User: The target is a DUF1694 domain-containing protein from Priestia.

Target sequence: MSDQLEEYLERGMYGAKETKRDERRYFLTALRENIELALKKGQVMKKDAAKIKPLLKKVKDGHLFLNGSLSYSYLSPYIQAANQHKVPFTIVQNLEADTDIGLVLTGSEGSLERDIFLD

Starting nanobody sequence: QVQLVESGGGLVQVGGSLRLSCVVSGSKFYSLIIGWYRQAPGKRREMVADISIYGFDDYAGSVKGRFTISRDNAKKTSYLQMNNVKPEDTGVYYCRLYGRKTYWGQGTQVTVSS

This is the structural model for those sequences.
């Protein structure tokens, strides 16, 4: 029996909606369970899009979410990489809560059991 | 390596109070949600309370009004204040981190005696 199903049912009974709201605020509108990769704002500001290109090449049903508080010059290398691999992107504006997340890449292979950060 | 260490468990009389602590070490990334779960003998592990990095807390119906979760992000610590405890609160209490990946502690025993 899957422990993930049991956890989902428990969360659905008690405040899962509120928990998902905080996840979306922190992860640039994405739910943690759908995230394959995340970078902090400081990592994005280094403009090293090569870090995400391997995953952009293989992601299924991918979507790149970018922190709109960063100036476009920091985001454009990642946008170019996403376009090159036909991965749609969204620049998230009007953040309702403080977050140090600079980008997230969602996809069909998201997992709570895999570490999504590059350090 | 990320480690979670629960403490503060023990024997407590019905109607009494107990405070559990969960200390997180070994991570540069802070947890989005810290949760407390419990497992009674012969039962499945169940959610008790969780609290987000933004301070939003949520509770299982069976403990609402009696338990309070809190977190101190600077100390990477969560507290579970258990007031007016009942026999059904007996079990092993686990801390859970939810963020970069899911981590569990090893648990601390709480036994409510009459």
């Amino acid at each position: 029996m899957s422990d993930q199903l049991e956890e989902y049912l428990e969360r659905g009974m008690y405040g899962a909606k509120e928990t998902k709201r905080d996840e979306r605020r922190y992860f640039l509108t994405a739910l943690r369970e759908n995230i394959e990769l995340a970078l902090k704002k400081g990592q994005v500001m280094k403009k090293d899009a090569a870090k995400i290109k391997p995953l952009l090449k293989k992601v299924k049903d991918g979507h790149l979410f970018l922190n709109g508080s960063l100036s476009y010059s920091y985001l454009s290398p990642y946008i170019q990489a996403a376009n090159q691999h036909k991965v749609p992107f969204t620049i998230v504006q009007n953040l309702e809560a403080d977050t140090d997340i600079g980008l997230v890449l969602t996809g069909s292979e998201g997992s709570l059991e895999r570490d999504i950060f590059l350090d | 390596q990320v480690q979670l260490v629960e403490s503060g468990g023990g024997l407590v009389q019905v109607g009494g109070s107990l405070r559990l602590s969960c200390v997180v070490s070994g991570s540069k990334f802070y947890s989005l949600i810290i949760g407390w779960y419990r497992q009674a003998p012969g039962k499945r592990r169940e959610m008790v309370a969780d609290i987000s990095i933004y301070g939003f807390d949520d509770y299982a119906g069976s403990v609402k009004g009696r338990f309070t979760i809190s977190r101190d992000n600077a100390k990477k610590t969560s507290y579970l204040q258990m007031n007016n405890v009942k026999p059904e609160d007996t079990g092993v209490y686990y801390c859970r981190l939810y963020g970069r990946k899911t981590y569990w502690g090893q648990g601390t025993q709480v036994t409510v005696s009459s």

Expert: Every structure and binding outcome here comes from computation, not from experiment.

User: What happens when the first step makes the edits K101V and T102W in the binder's CDR3?

Expert: Computed binding goes down sharply, so the starting design remains the current lead. Binder K101 originally rests against target D115, and binder T102 shares a backbone hydrogen bond with target L112. The variant has no reliable placement. Lost positive charge or added bulk could be responsible.

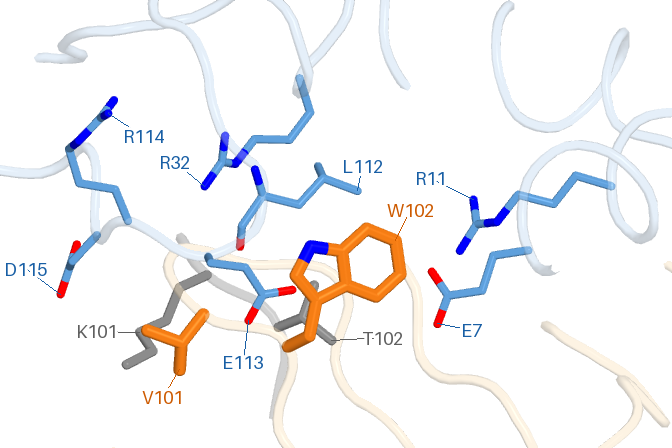
K101V and T102W are overlaid on the earlier pose near target L112 and D115, with old side chains gray, new ones orange and target residues blue. In every panel, a dashed line is a polar contact in that particular model; the text goes by what most predictions agree on, which may be fewer bonds.

User: What about L32F in CDR1 with Y98E in CDR3?

Expert: The pair is computed to be very unfavorable and is dropped. Binder L32 sits against target E23, Y26 and F27, while binder Y98 hydrogen-bonds to target E23 and touches R32 and L112. No convincing complex emerges afterward. Glutamate may repel target E23, or phenylalanine may crowd its aromatic neighbors.

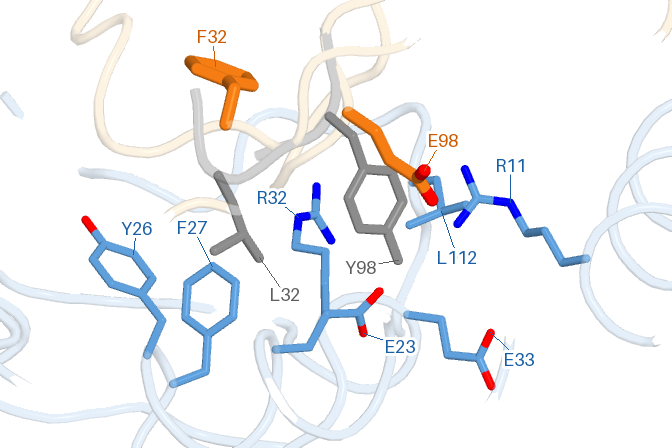
L32F and Y98E are laid onto the earlier pose beside target E23, Y26, F27 and R32.

User: How does Y30L in CDR1 fare?

Expert: Computed binding goes up, making this the current lead. The tyrosine touches target Y26 and hydrogen-bonds to target D100. Leucine gives up that bond but lies against both Y26 and F117 of the target, suggesting that a compact nonpolar side chain suits this aromatic patch. Elsewhere, binder D50 gains contact with target T19.

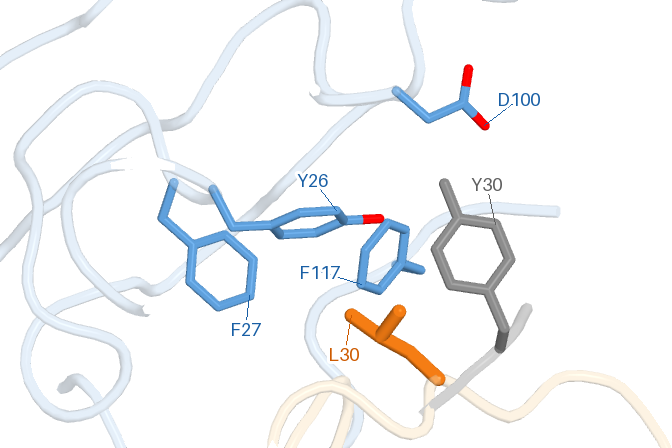
Y30L is shown with target Y26, D100 and F117.

User: And Y98F with K101R, both in CDR3?

Expert: This step is computed to be favorable, and both edits join the current lead. Binder F98 loses the hydrogen bond to target E23 but stays against E23, R32 and L112. Binder R101 keeps lysine's contacts with target E113 and D115 and adds a salt bridge to E113. That bridge may explain the gain, though neither edit is tested alone.

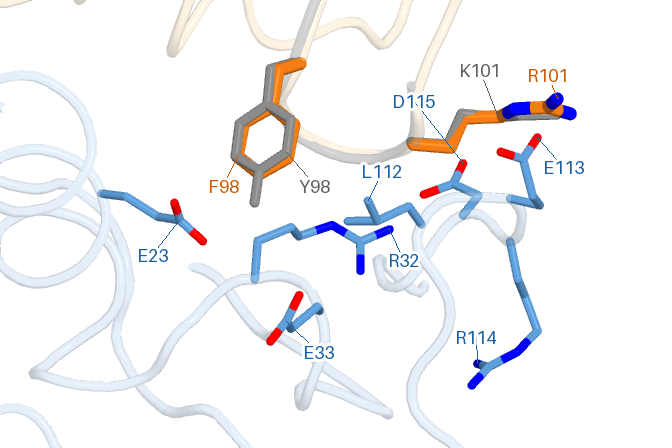
Y98F and K101R appear with target E23, R32, L112, E113 and D115.

User: What does T102S do in the same loop?

Expert: It sends computed binding down steeply and is discarded. Binder T102 bonds to target L112 backbone to backbone, which serine could also do in principle, yet the variant cannot be placed reliably. The contacts do not explain this result.

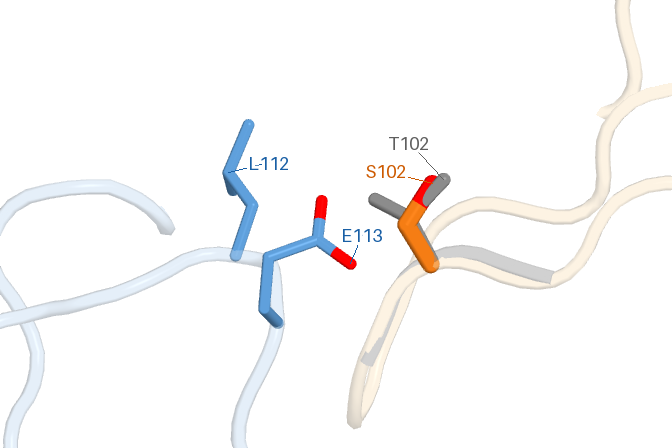
T102S is overlaid on the earlier pose near target L112 and E113.

User: How about Y54W in CDR2?

Expert: The edit is computed to be strongly unfavorable, so tyrosine stays. Binder Y54 nestles among target D22, Y26, A97 and D98 and hydrogen-bonds to the D98 backbone. With tryptophan, the binding position becomes uncertain. Its larger ring system lacks the hydroxyl and probably fits this site poorly.

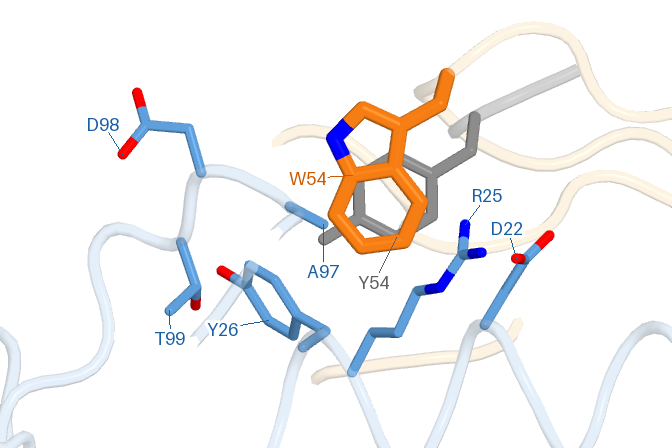
Y54W is shown among target D22, Y26, A97 and D98.

User: What comes of S31I in CDR1 with F56G in CDR2?

Expert: Computed binding goes up, and the pair enters the current lead. Binder position 31 has no consistent target contact before or after. At binder position 56, a ring lying against target D22 gives way to a backbone hydrogen bond to it. Glycine may allow a closer approach, though its share of the gain is not isolated. Binder D57 also ends up near the similarly charged target E18.

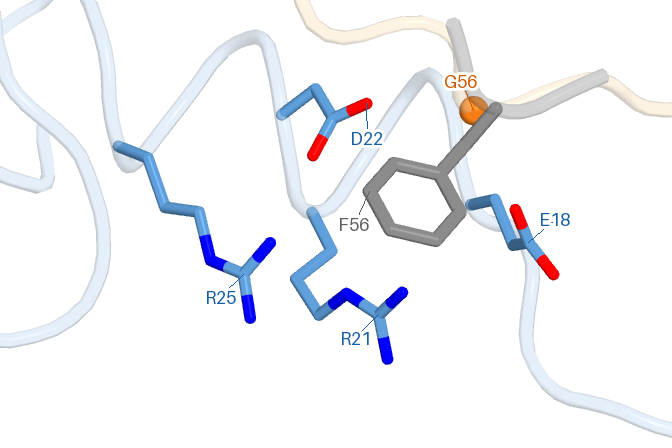
F56G appears with target E18, R21, D22 and R25.

User: What is the effect of I51V in CDR2?

Expert: Computed binding is essentially unchanged, and the current lead keeps isoleucine. Either side chain only grazes target T19, so shortening it presumably matters little to the interface.

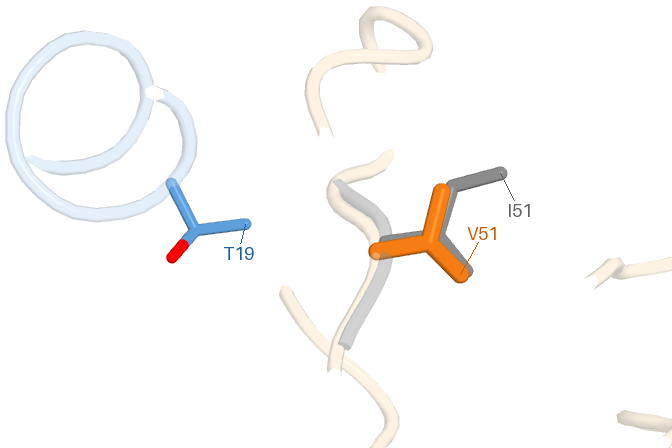
I51V is shown beside target T19.

User: Suppose S52M in CDR2 is combined with R100K in CDR3?

Expert: Together they are computed to be highly unfavorable, and neither is kept. Binder S52 hydrogen-bonds to target D22. Binder R100 forms salt bridges with target D115 and D119, leans on F117 and bonds through its backbone to R32. The variant yields no trustworthy complex. Methionine cannot replace serine's hydroxyl, and lysine lacks arginine's broad charged tip, so either could contribute.

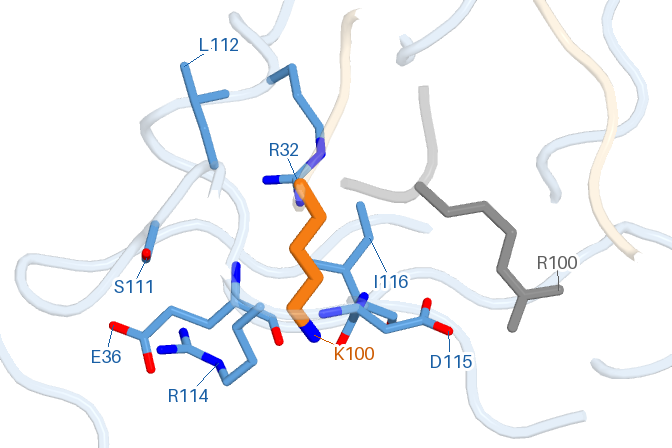
R100K is laid onto the earlier pose near target R32, D115 and I116.

User: And S52E alone?

Expert: Computed binding goes far down, so serine stays. Binder S52 touches and hydrogen-bonds to target D22, whereas the glutamate variant has no dependable placement. A longer, negative side chain would plausibly crowd and repel that aspartate. Crowding would also fit the methionine result.

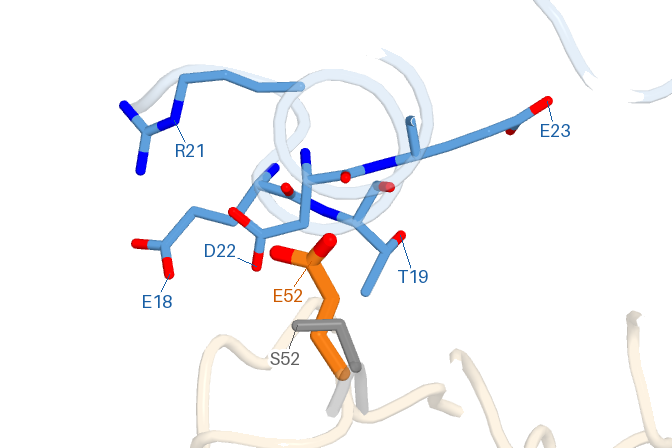
S52E is overlaid on the earlier pose among target E18, D22 and E23.

User: What follows from I33Y in CDR1 with D57W in CDR2?

Expert: Computed binding goes down, and the current lead stands. Binder I33 touches target T19, while tyrosine touches both T19 and E23 and hydrogen-bonds to their backbones. D57W removes the negative charge near target E18 but makes no lasting contact. Meanwhile, binder D50 loses its hold on target T19, binder D58 leaves target K17, and binder R100 nears the positive target K40. These shifts may outweigh the new bonds.

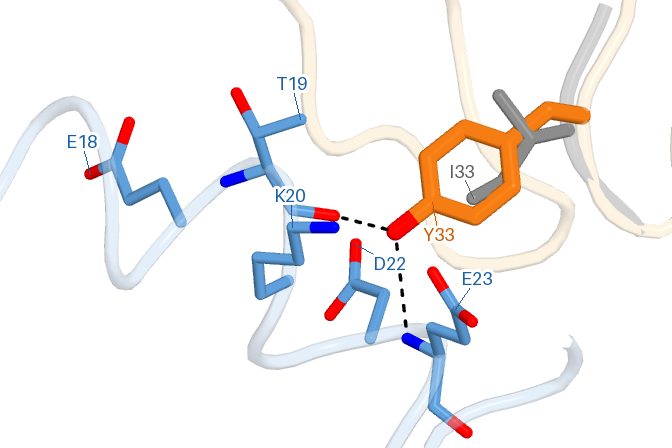
I33Y is shown with target T19, K20 and E23.

User: How does R100H in CDR3 turn out?

Expert: It is computed to be very unfavorable and is set aside. Histidine keeps the backbone bond to target R32, still touches D115 and F117, and hydrogen-bonds to D115. However, the salt bridges to target D115 and D119 vanish, as do binder R101's packing against target E113 and binder T102's bond to target L112. A shorter, mostly neutral side chain seems ill suited to this acidic loop.

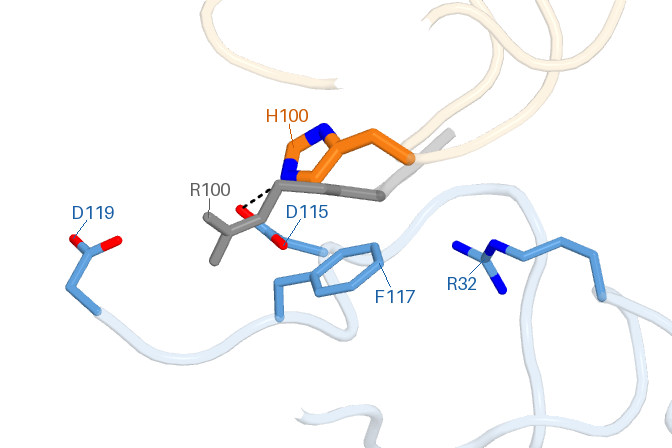
R100H appears with target R32, D115, F117 and D119.

User: What about G56F together with R100Y?

Expert: This step takes computed binding down heavily, leaving the current lead in place. The variant's position on the target is unresolved. Tyrosine cannot form binder R100's salt bridges, and phenylalanine may disturb binder G56's bond to target D22. Earlier leads accommodate F56, which casts more suspicion on R100Y without isolating it.

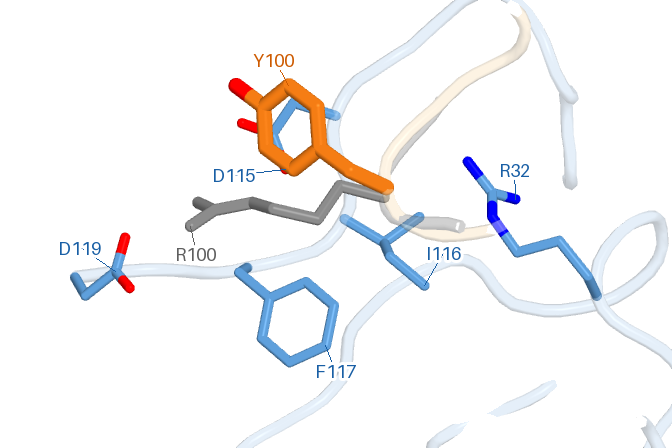
R100Y is laid onto the earlier pose beside target D115, F117 and D119.

User: And L30I in CDR1 with Y54K in CDR2?

Expert: The combination is computed to be strongly unfavorable and is not carried forward. No clear binding arrangement emerges. Isoleucine's different branching may spoil binder L30's fit against target Y26 and F117. Lysine could complement target D22 and D98 in charge, but it lacks the ring that binder Y54 lays against them. The effects cannot be separated.

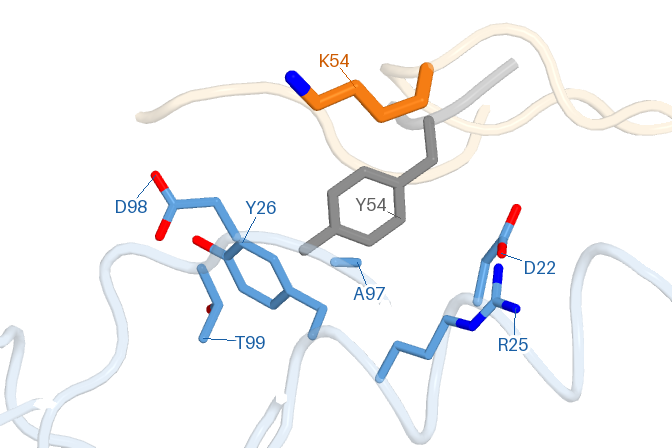
Y54K is overlaid on the earlier pose near target D22, Y26 and D98.

User: What do L30Y and G56K do together?

Expert: Computed binding goes down markedly, and both are dropped. In the current lead, L30 meets target Y26 and F117, and G56 bonds to target D22, but the variant has no reliable placement. L30Y reverses a favorable edit, and lysine may hinder a backbone shape that glycine allows, despite the acidic target residues nearby.

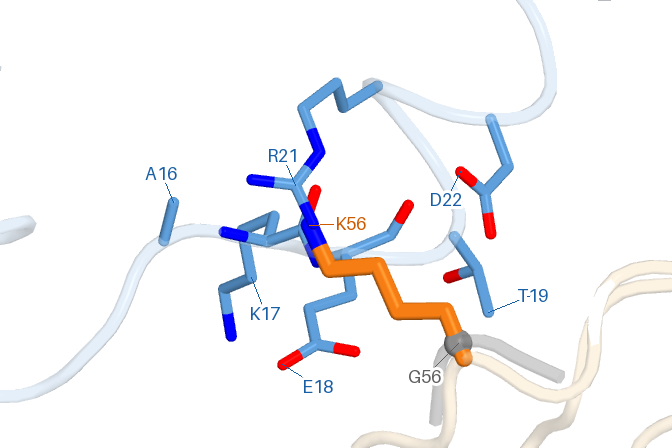
G56K is laid onto the earlier pose among target E18, R21 and D22.

User: How about I33G with Y54W?

Expert: These edits are computed to be highly unfavorable, so the current lead holds. Glycine removes the binder side chain that touches target T19, and tryptophan replaces the tyrosine bonded to target D98. The resulting complex is too uncertain to read. Y54W is already very costly alone, so this says little about I33G.

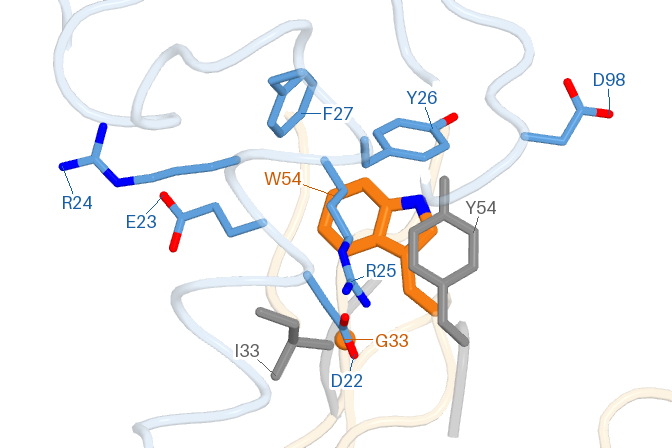
I33G and Y54W are overlaid on the earlier pose near target D22, E23, Y26 and D98.

User: Which design is best overall?

Expert: It is the one carrying Y30L, S31I, F56G, Y98F and K101R. Its computed binding is far above the starting design's, and its interface is predicted with confidence.

Final sequence: QVQLVESGGGLVQVGGSLRLSCVVSGSKFLILIIGWYRQAPGKRREMVADISIYGGDDYAGSVKGRFTISRDNAKKTSYLQMNNVKPEDTGVYYCRLFGRRTYWGQGTQVTVSS

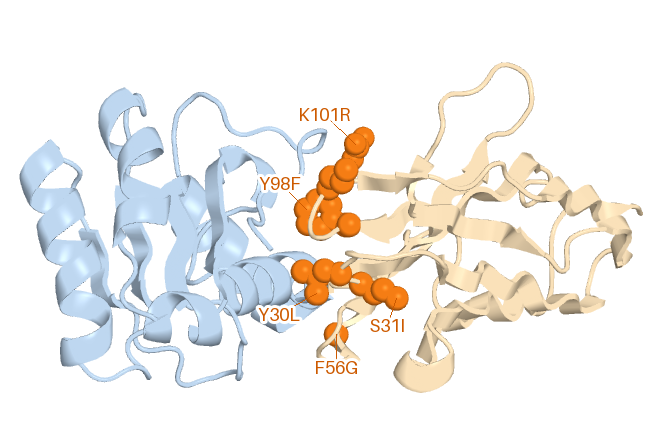
The whole final complex shows the target in pale blue and the binder in pale orange, with side chains that differ from the start as orange spheres.

User: What does this target want from a binder?

Expert: In CDR3, the predictions favor arginine at 100, bridging to target D115 and D119. They also favor the pairing of binder R101, facing target E113, with F98 against target E23, R32 and L112. Binder G99 and T102 supply backbone bonds to target R32 and L112.

In CDR1, the favored design sets nonpolar L30 and L32 against the target's aromatic Y26, F27 and F117, with binder I33 on target T19. In CDR2, it surrounds target D22 with small S52 and G56 and aromatic Y54, while binder D50 and D58 hydrogen-bond to target T19.

The predictions argue most directly against S52E, Y54W, R100H and T102S, each very unfavorable alone. They also suggest avoiding edits that add local bonds at the expense of established contacts elsewhere.